User: A glutamate on a helix of the BrnT family toxin from Collinsella tanakaei faces two arginines and an aspartate of an antibody Fv. How does the rest of the interface look?

The target: MLRFEWSQNKSEANLVKHGIDFAEATAHWSDPYGLVMPSNRRGERRYSLYARHSGAVWTAAYTMRGDIIRVITVCRATRWEAAEYDRYRFER

The starting Fv, with heavy (HC) and light (LC) chains each numbered sequentially: VH: EVQLVESGGGLVQPGGSLRLSCAASGFTIGYYFIHWVRQSPGKGLEWVARIIPRLGDTRYADSVKGRFTISADTSKNTAYLQMNSLRAEDTAIYYCSRGDFDEGPAYDYWGQGTLVTVSS VL: DIQMTQSPILLSASVGDRVTITCRASQDIDDDLAWYQQRTNGSPRLLIYSASNLASGVPSRFSGSRSGTDFTLTISSLQPEDEADYYCQQIWDSVSTFGAGTKVEIK

Predicted structure:
């Protein structure tokens, strides 16, 4: 149902650097407790998704192209980001 | 200092084979994309092949798929391009270059190139 | 494959001129566009990465910009050493492609 796109080069680099490619990371958008934090960069709306996958909290940077999710980076969440995810999930 | 040095070019007949080497220094090739790009008078710059040495993942341009094989030996910090079934249109200067995982995948360092001439 | 349409093929200009080279991608490639300079008998040299970021050691007279799928390399004040061929490259897809090149001549 959700539609994704990405740079294949960035997905492969992400696998080397962070241990996950973007195809696997699409499962992060299925986390019912996923936390989305918007931001702006050069007039373009960007988002960070904090999601739990395989026992860890991850952060994914993405933007929207219409209804398509364009994935930019995915890495392990920082201690602060994981705490924000846990606060959202357990303190709401 | 980051350097890439190509070698192995030369004159070869159609249908022949050559192996190009790309010796890297100043960085470890396992942490980068390594590319081969060729340049001929009629075609400009044409990407040929890419390897991610740490993963062993390879990609090829359609024009060379099935005839060329890119590989890497991380213990020698060297990438290779095995070129088989060579054709006149493969005549070019062959460059190796690297792509950074962290600063965007642009090709930030290039070798001097090695000339391959395929002539009957 | 993603096609990169580069123009002009040949550009003749005087020292001090502002010159502009354009590339159009056949699809959305985000900012995954690089510009290279190649002087006579030289290897390509990275000028711009991620569409607009100046590579290390490149003079500030070079700049890059993006509007949708249209990308521009600008030399604000052409210098004699800028006589070269210039290429754009998309690196969004693992099968990378280059523009056909622009020869910049000093008249």
């Amino acid at each position: 149902m959700l539609r994704f796109e990405w740079s294949q080069n960035k997905s492969e680099a992400n696998l080397v650097k962070h241990g996950i490619d973007f195809a696997e990371a699409t499962a992060h958008w299925s986390d019912p407790y996923g936390l989305v934090m918007p931001s702006n960069r050069r007039g373009e709306r960007r988002y960070s998704l904090y999601a739990r996958h395989s026992g860890a909290v991850w952060t994914a940077a993405y933007t929207m192209r219409g209804d398509i999710i364009r994935v930019i980076t995915v890495c392990r969440a920082t201690r602060w980001e994981a705490a924000e995810y846990d606060r959202y999930r357990f303190e709401r | 200092e980051v350097q890439l040095v190509e070698s192995g070019g030369g004159l070869v007949q159609p249908g022949g084979s050559l192996r190009l080497s790309c010796a890297a220094s100043g960085f470890t090739i396992g942490y980068y994309f390594i590319h081969w790009v060729r340049q001929s008078p009629g075609k400009g710059l044409e990407w040929v092949a890419r390897i991610i040495p740490r993963l062993g993942d390879t990609r090829y341009a359609d024009s060379v798929k099935g005839r060329f094989t890119i590989s890497a030996d991380t213990s020698k910090n060297t990438a290779y391009l095995q070129m088989n079934s060579l054709r006149a249109e493969d005549t070019a200067i062959y460059y190796c270059s690297r792509g950074d995982f962290d600063e965007g995948p642009a090709y930030d360092y290039w070798g001097q190139g090695t000339l391959v001439t395929v002539s009957s | 494959d993603i096609q990169m349409t580069q123009s002009p093929i040949l550009l003749s200009a005087s020292v001090g001129d502002r010159v502009t080279i354009t590339c159009r991608a056949s699809q959305d490639i985000d900012d995954d566009l690089a510009w290279y300079q190649q002087r006579t008998n030289g290897s390509p040299r990275l000028l711009i990465y991620s569409a607009s970021n100046l590579a290390s050691g490149v003079p500030s007279r070079f700049s890059g910009s993006r509007s949708g799928t249209d990308f521009t390399l600008t030399i604000s004040s052409l210098q004699p050493e800028d006589e070269a061929d210039y290429y754009c490259q998309q690196i969004w897809d693992s099968v990378s492609t280059f523009g056909a090149g622009t020869k910049v001549e000093i008249k």

Expert: All structures and outcomes here come from a prediction model, so real binding may differ. That glutamate, the target's Glu12, forms salt bridges with HC Arg50 and Arg59, close to the like-charged HC Asp57. Other HC side chains rest on the helix at Asn9, Ala13 and Val16, while LC aspartates meet the target's Lys10, Arg65 and Arg70.

User: What do LC I29D and D32I do together?

Expert: The variant is predicted to bind worse, with no reliable pose. LC Ile29 only grazes Arg70, but Asp32 pairs with Lys10, which isoleucine cannot do. Either replacement could be responsible.

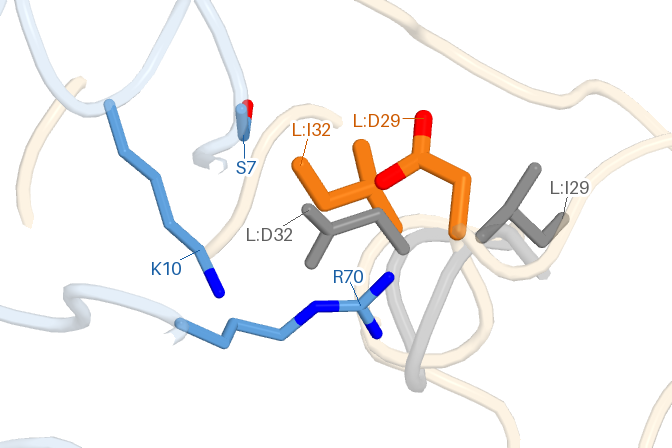
LC I29D and D32I overlaid on the parent's pose near Ser7, Lys10 and Arg70, with old side chains gray, new ones orange and target residues blue. Dashes in these pictures mark polar contacts in a single prediction; the text counts only contacts that most of the models share.

User: And LC D28T with S94D?

Expert: Predicted binding is worse, and the placement is uncertain. In the parent, LC Asp28 bridges Arg65 and Arg70, and Ser94 lies against Gln8. Losing the charge at 28 may hurt, though its effect is not isolated.

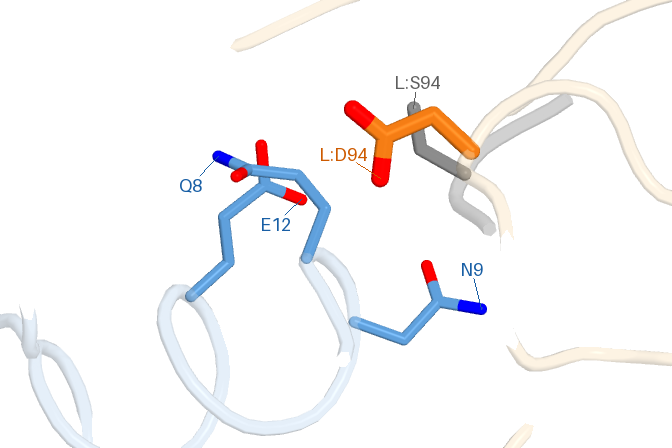
LC S94D overlaid on the parent's pose near Gln8, Asn9 and Glu12.

User: What about HC F101Y with LC W92F?

Expert: This pair is predicted to bind worse and has no dependable pose. HC Phe101 covers Ala13 and Val16, while LC Trp92 rests on the target's Trp6 and Ser7. Both positions stay aromatic, but their size and polarity change.

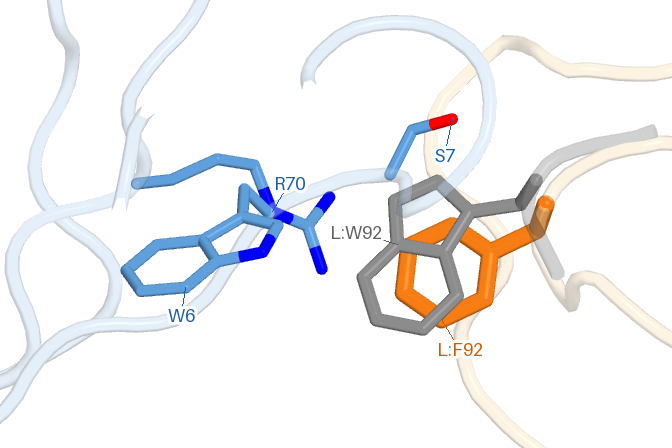
LC W92F overlaid on the parent's pose near Trp6, Ser7 and Arg70.

User: How do HC R50S and LC D28W fare?

Expert: Worse, by prediction, without a clear docking position. The replacements remove the charges that pair HC Arg50 with Glu12 and LC Asp28 with Arg65 and Arg70, so either loss could matter.

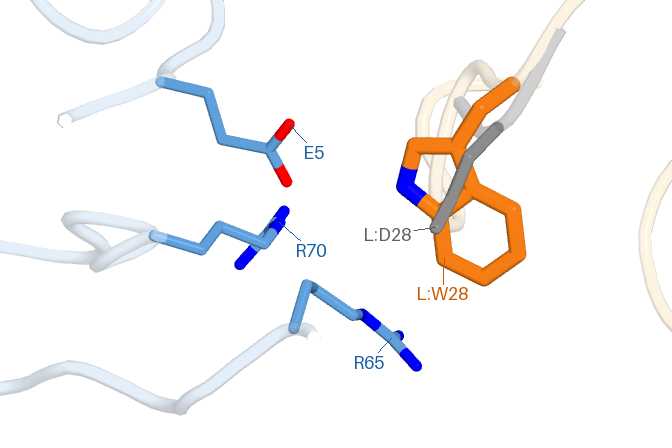
LC D28W near Glu5, Arg65 and Arg70.

User: What happens with HC I52L and LC D30R?

Expert: The model expects worse binding and cannot place the Fv with confidence. HC Ile52 sits against Glu12. LC Asp30, although near Glu44, pairs with Arg65 and touches Arg70, so an arginine there may be repelled. The reshaped HC side chain could also contribute.

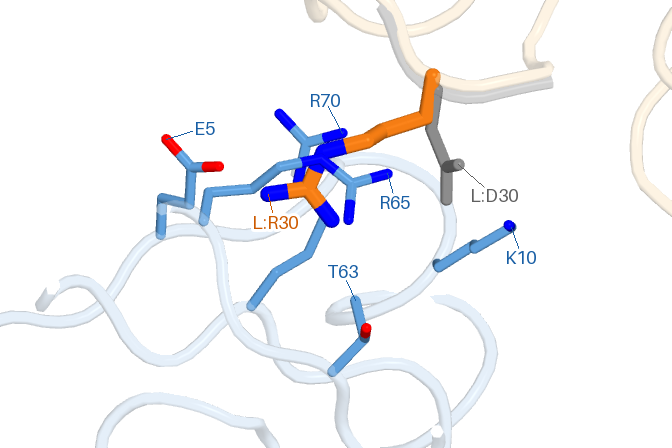
LC D30R overlaid on the parent's pose near Lys10, Arg65 and Arg70.

User: And HC R59Y alone?

Expert: It is predicted to bind worse, with its pose unresolved. Tyrosine cannot supply arginine's salt bridge to Glu12, which suggests that positive charge helps here.

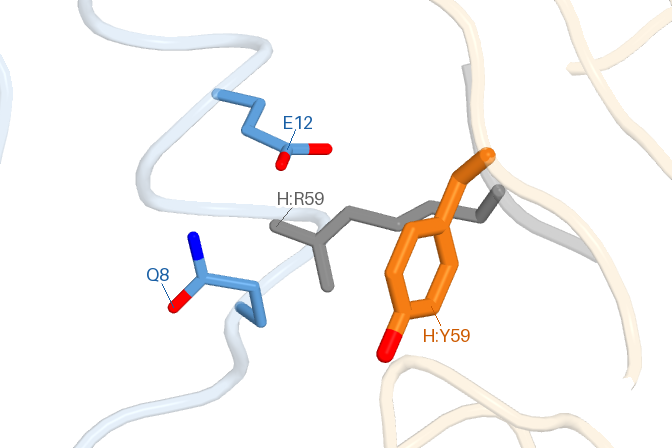
HC R59Y overlaid on the parent's pose near Gln8 and Glu12.

User: What do HC F33M and L55Y do?

Expert: Together they are expected to bind worse, and no trustworthy pose emerges. HC Phe33 lies on Asn9 and Ala13, and Leu55 on Val16. Flexible methionine or bulkier tyrosine may fit the helix less neatly.

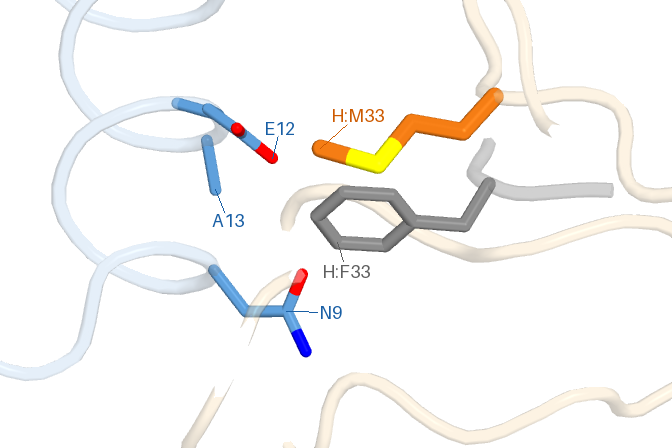
HC F33M near Asn9, Glu12 and Ala13.

User: What about LC W92F by itself?

Expert: This too is predicted to bind worse, with no settled placement. Besides its packing, LC Trp92 has backbone hydrogen bonds with Ser7 and Gln8. In this parent, the larger ring may help hold the loop in position.

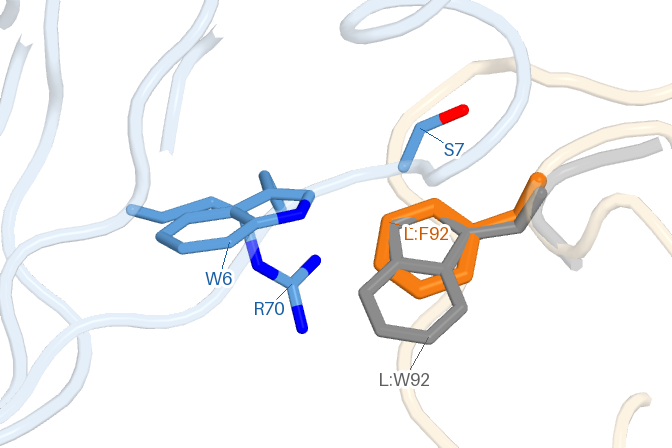
LC W92F near Trp6, Ser7 and Arg70.

User: And LC W92D?

Expert: Worse binding is predicted, again without a firm pose. A small, charged aspartate probably cannot reproduce tryptophan's broad contact with Trp6 and Ser7.

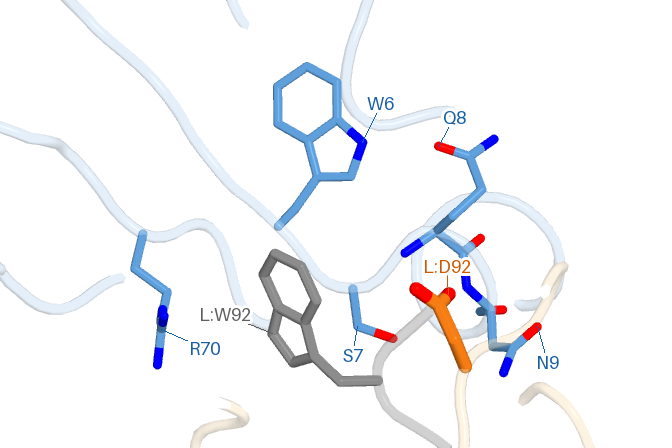
LC W92D overlaid on the parent's pose near Trp6, Ser7, Gln8 and Asn9.

User: How does HC R50E fare?

Expert: The variant is predicted to bind worse, and its position is in doubt. A salt-bridge partner of Glu12 becomes a like charge, so attraction plausibly turns into repulsion.

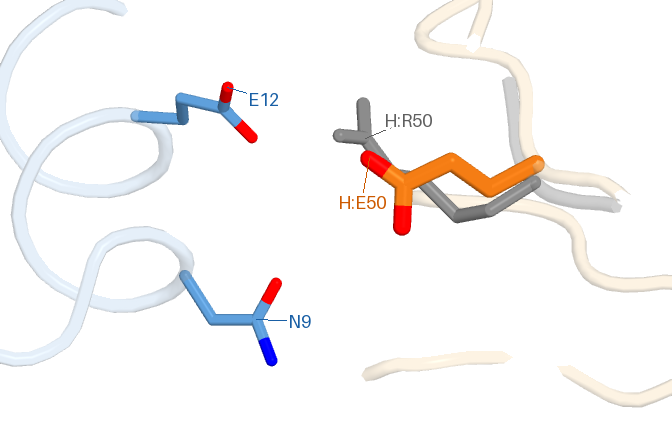
HC R50E overlaid on the parent's pose near Asn9 and Glu12.

User: What about HC P105E?

Expert: It is predicted to bind better and becomes the parent. Proline rests on Asn9, whereas glutamate forms a salt bridge with Lys10. That pairing may outweigh the loss of the backbone hydrogen bond between LC Trp92 and Gln8.

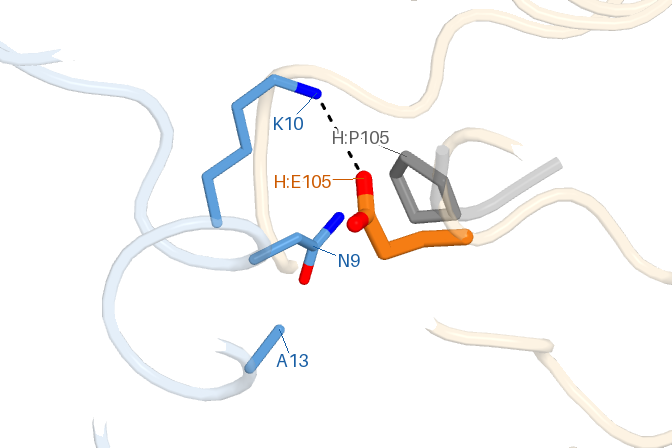
HC P105E near Asn9, Lys10 and Ala13.

User: What does HC F101Y do in this parent?

Expert: The prediction is worse binding, so phenylalanine stays. Both rings touch Ala13, Val16 and Lys17. The variant even gains a salt bridge from LC Asp31 to Arg42 and restores the Gln8 backbone bond, so the contacts do not explain the result.

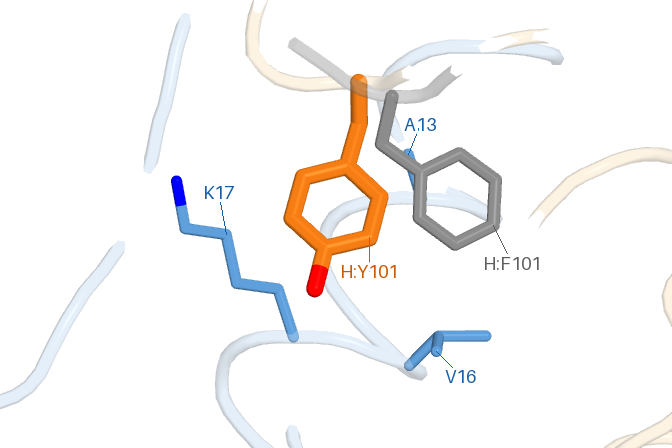
HC F101Y near Ala13, Val16 and Lys17.

User: And HC D57R with E105L?

Expert: This variant is predicted to bind far better and takes over as parent. At HC 57, a like charge beside Glu12 becomes a salt bridge. HC Leu105 gives up the Lys10 pairing but nestles against Asn9 and Ala13. HC Phe33 also gains contact with Glu12, and LC Asp28 adds packing and a backbone hydrogen bond with Arg70. Relieving repulsion is a plausible cause, but the two replacements share the credit.

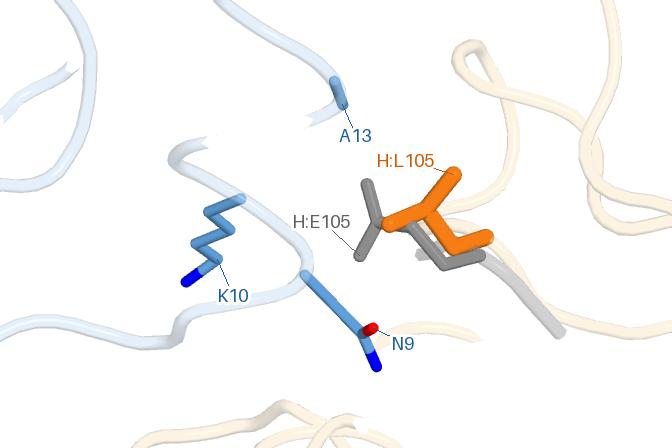
HC E105L near Asn9, Lys10 and Ala13.

User: What about HC F101Y with L105E?

Expert: They are expected to bind worse, leaving the parent unchanged. HC Tyr101 adds contact with Lys17, and Glu105 regains Lys10 and still touches Ala13, but leaves Asn9. LC Ser94 meets Gln8, while the recent gains at HC Phe33 and LC Asp28 disappear. Since F101Y is unfavorable alone in the earlier parent, this does not prove that leucine beats glutamate.

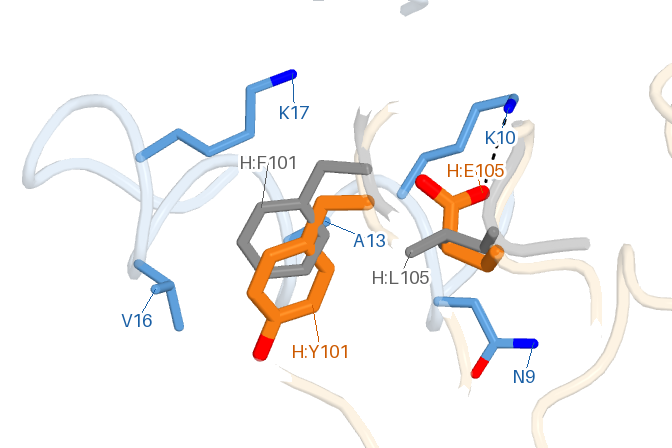
HC L105E and F101Y near Asn9, Lys10, Ala13, Val16 and Lys17.

User: How do HC F101I and LC W92T fare?

Expert: The pair is predicted to bind better and is carried forward. The pose shifts: where HC Phe101 covers Ala13 and Val16, Ile101 fits among Lys10, Ala13, Asn14, Lys17 and Thr73. LC Thr92 only brushes Asn9, giving up tryptophan's contacts with Trp6, Ser7 and Arg70.

HC Tyr31 and Tyr32 now reach Lys17, and HC Ile52 reaches Val16. HC Arg50 loses its Glu12 salt bridge, HC Leu55 leaves Leu15, and HC Leu105 leaves Ala13. The compact isoleucine may allow a seating that depends less on LC 92, though neither replacement is tested alone.

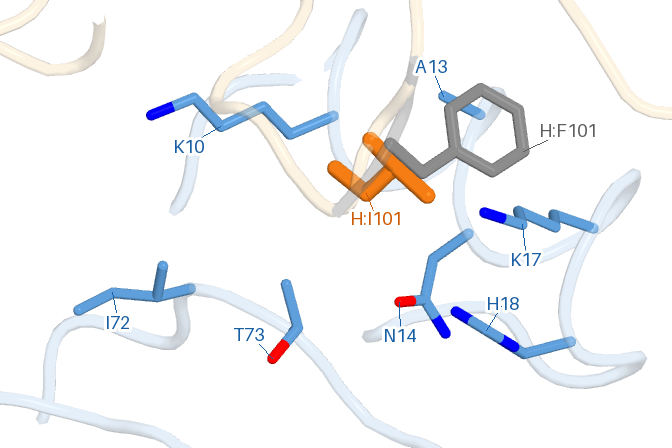
HC F101I near Lys10, Ala13, Asn14, Lys17 and Thr73, with the parent overlaid on the new pose.

User: Which design is best overall?

Expert: That one, carrying HC D57R, F101I and P105L with LC W92T. It is predicted to bind far better than the start, and its interface is modelled with confidence.

Its sequence: VH: EVQLVESGGGLVQPGGSLRLSCAASGFTIGYYFIHWVRQSPGKGLEWVARIIPRLGRTRYADSVKGRFTISADTSKNTAYLQMNSLRAEDTAIYYCSRGDIDEGLAYDYWGQGTLVTVSS VL: DIQMTQSPILLSASVGDRVTITCRASQDIDDDLAWYQQRTNGSPRLLIYSASNLASGVPSRFSGSRSGTDFTLTISSLQPEDEADYYCQQITDSVSTFGAGTKVEIK

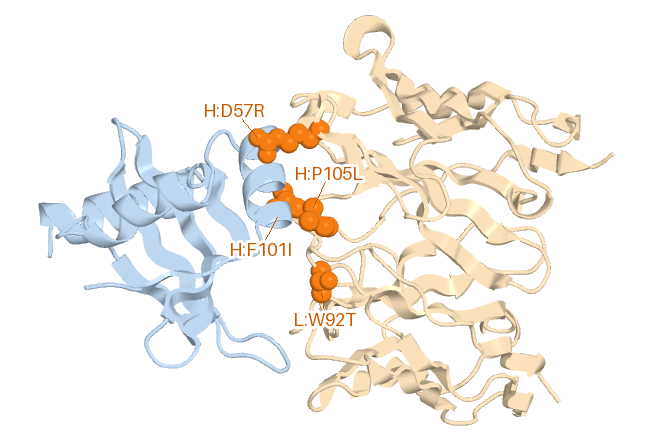
The whole final complex, with the target pale blue, the binder pale orange and side chains that differ from the start as orange spheres.

User: What does this target want from a binder?

Expert: The predictions favor nonpolar packing along the helix, surrounded by complementary charges. HC Phe33, Ile52, Leu55, Ile101 and Leu105 cover the face from Asn9 to Lys17. Glu12 suits a positive partner, here HC Arg57. The target's basic residues suit acids: HC Asp100 and Asp102 for Lys17, LC Asp32 for Lys10, and LC Asp30 for Arg65 and Arg70. LC Asp93 adds hydrogen bonds from Ser7 to Asn9.

They disfavor acid near Glu12, tyrosine at HC 101 and, in the starting pose, losing arginine at HC 50 or 59. Variants that remove LC aspartates also do worse, though always alongside another replacement. At LC 92, phenylalanine and aspartate are unfavorable in the starting design, and threonine is supported only together with HC Ile101.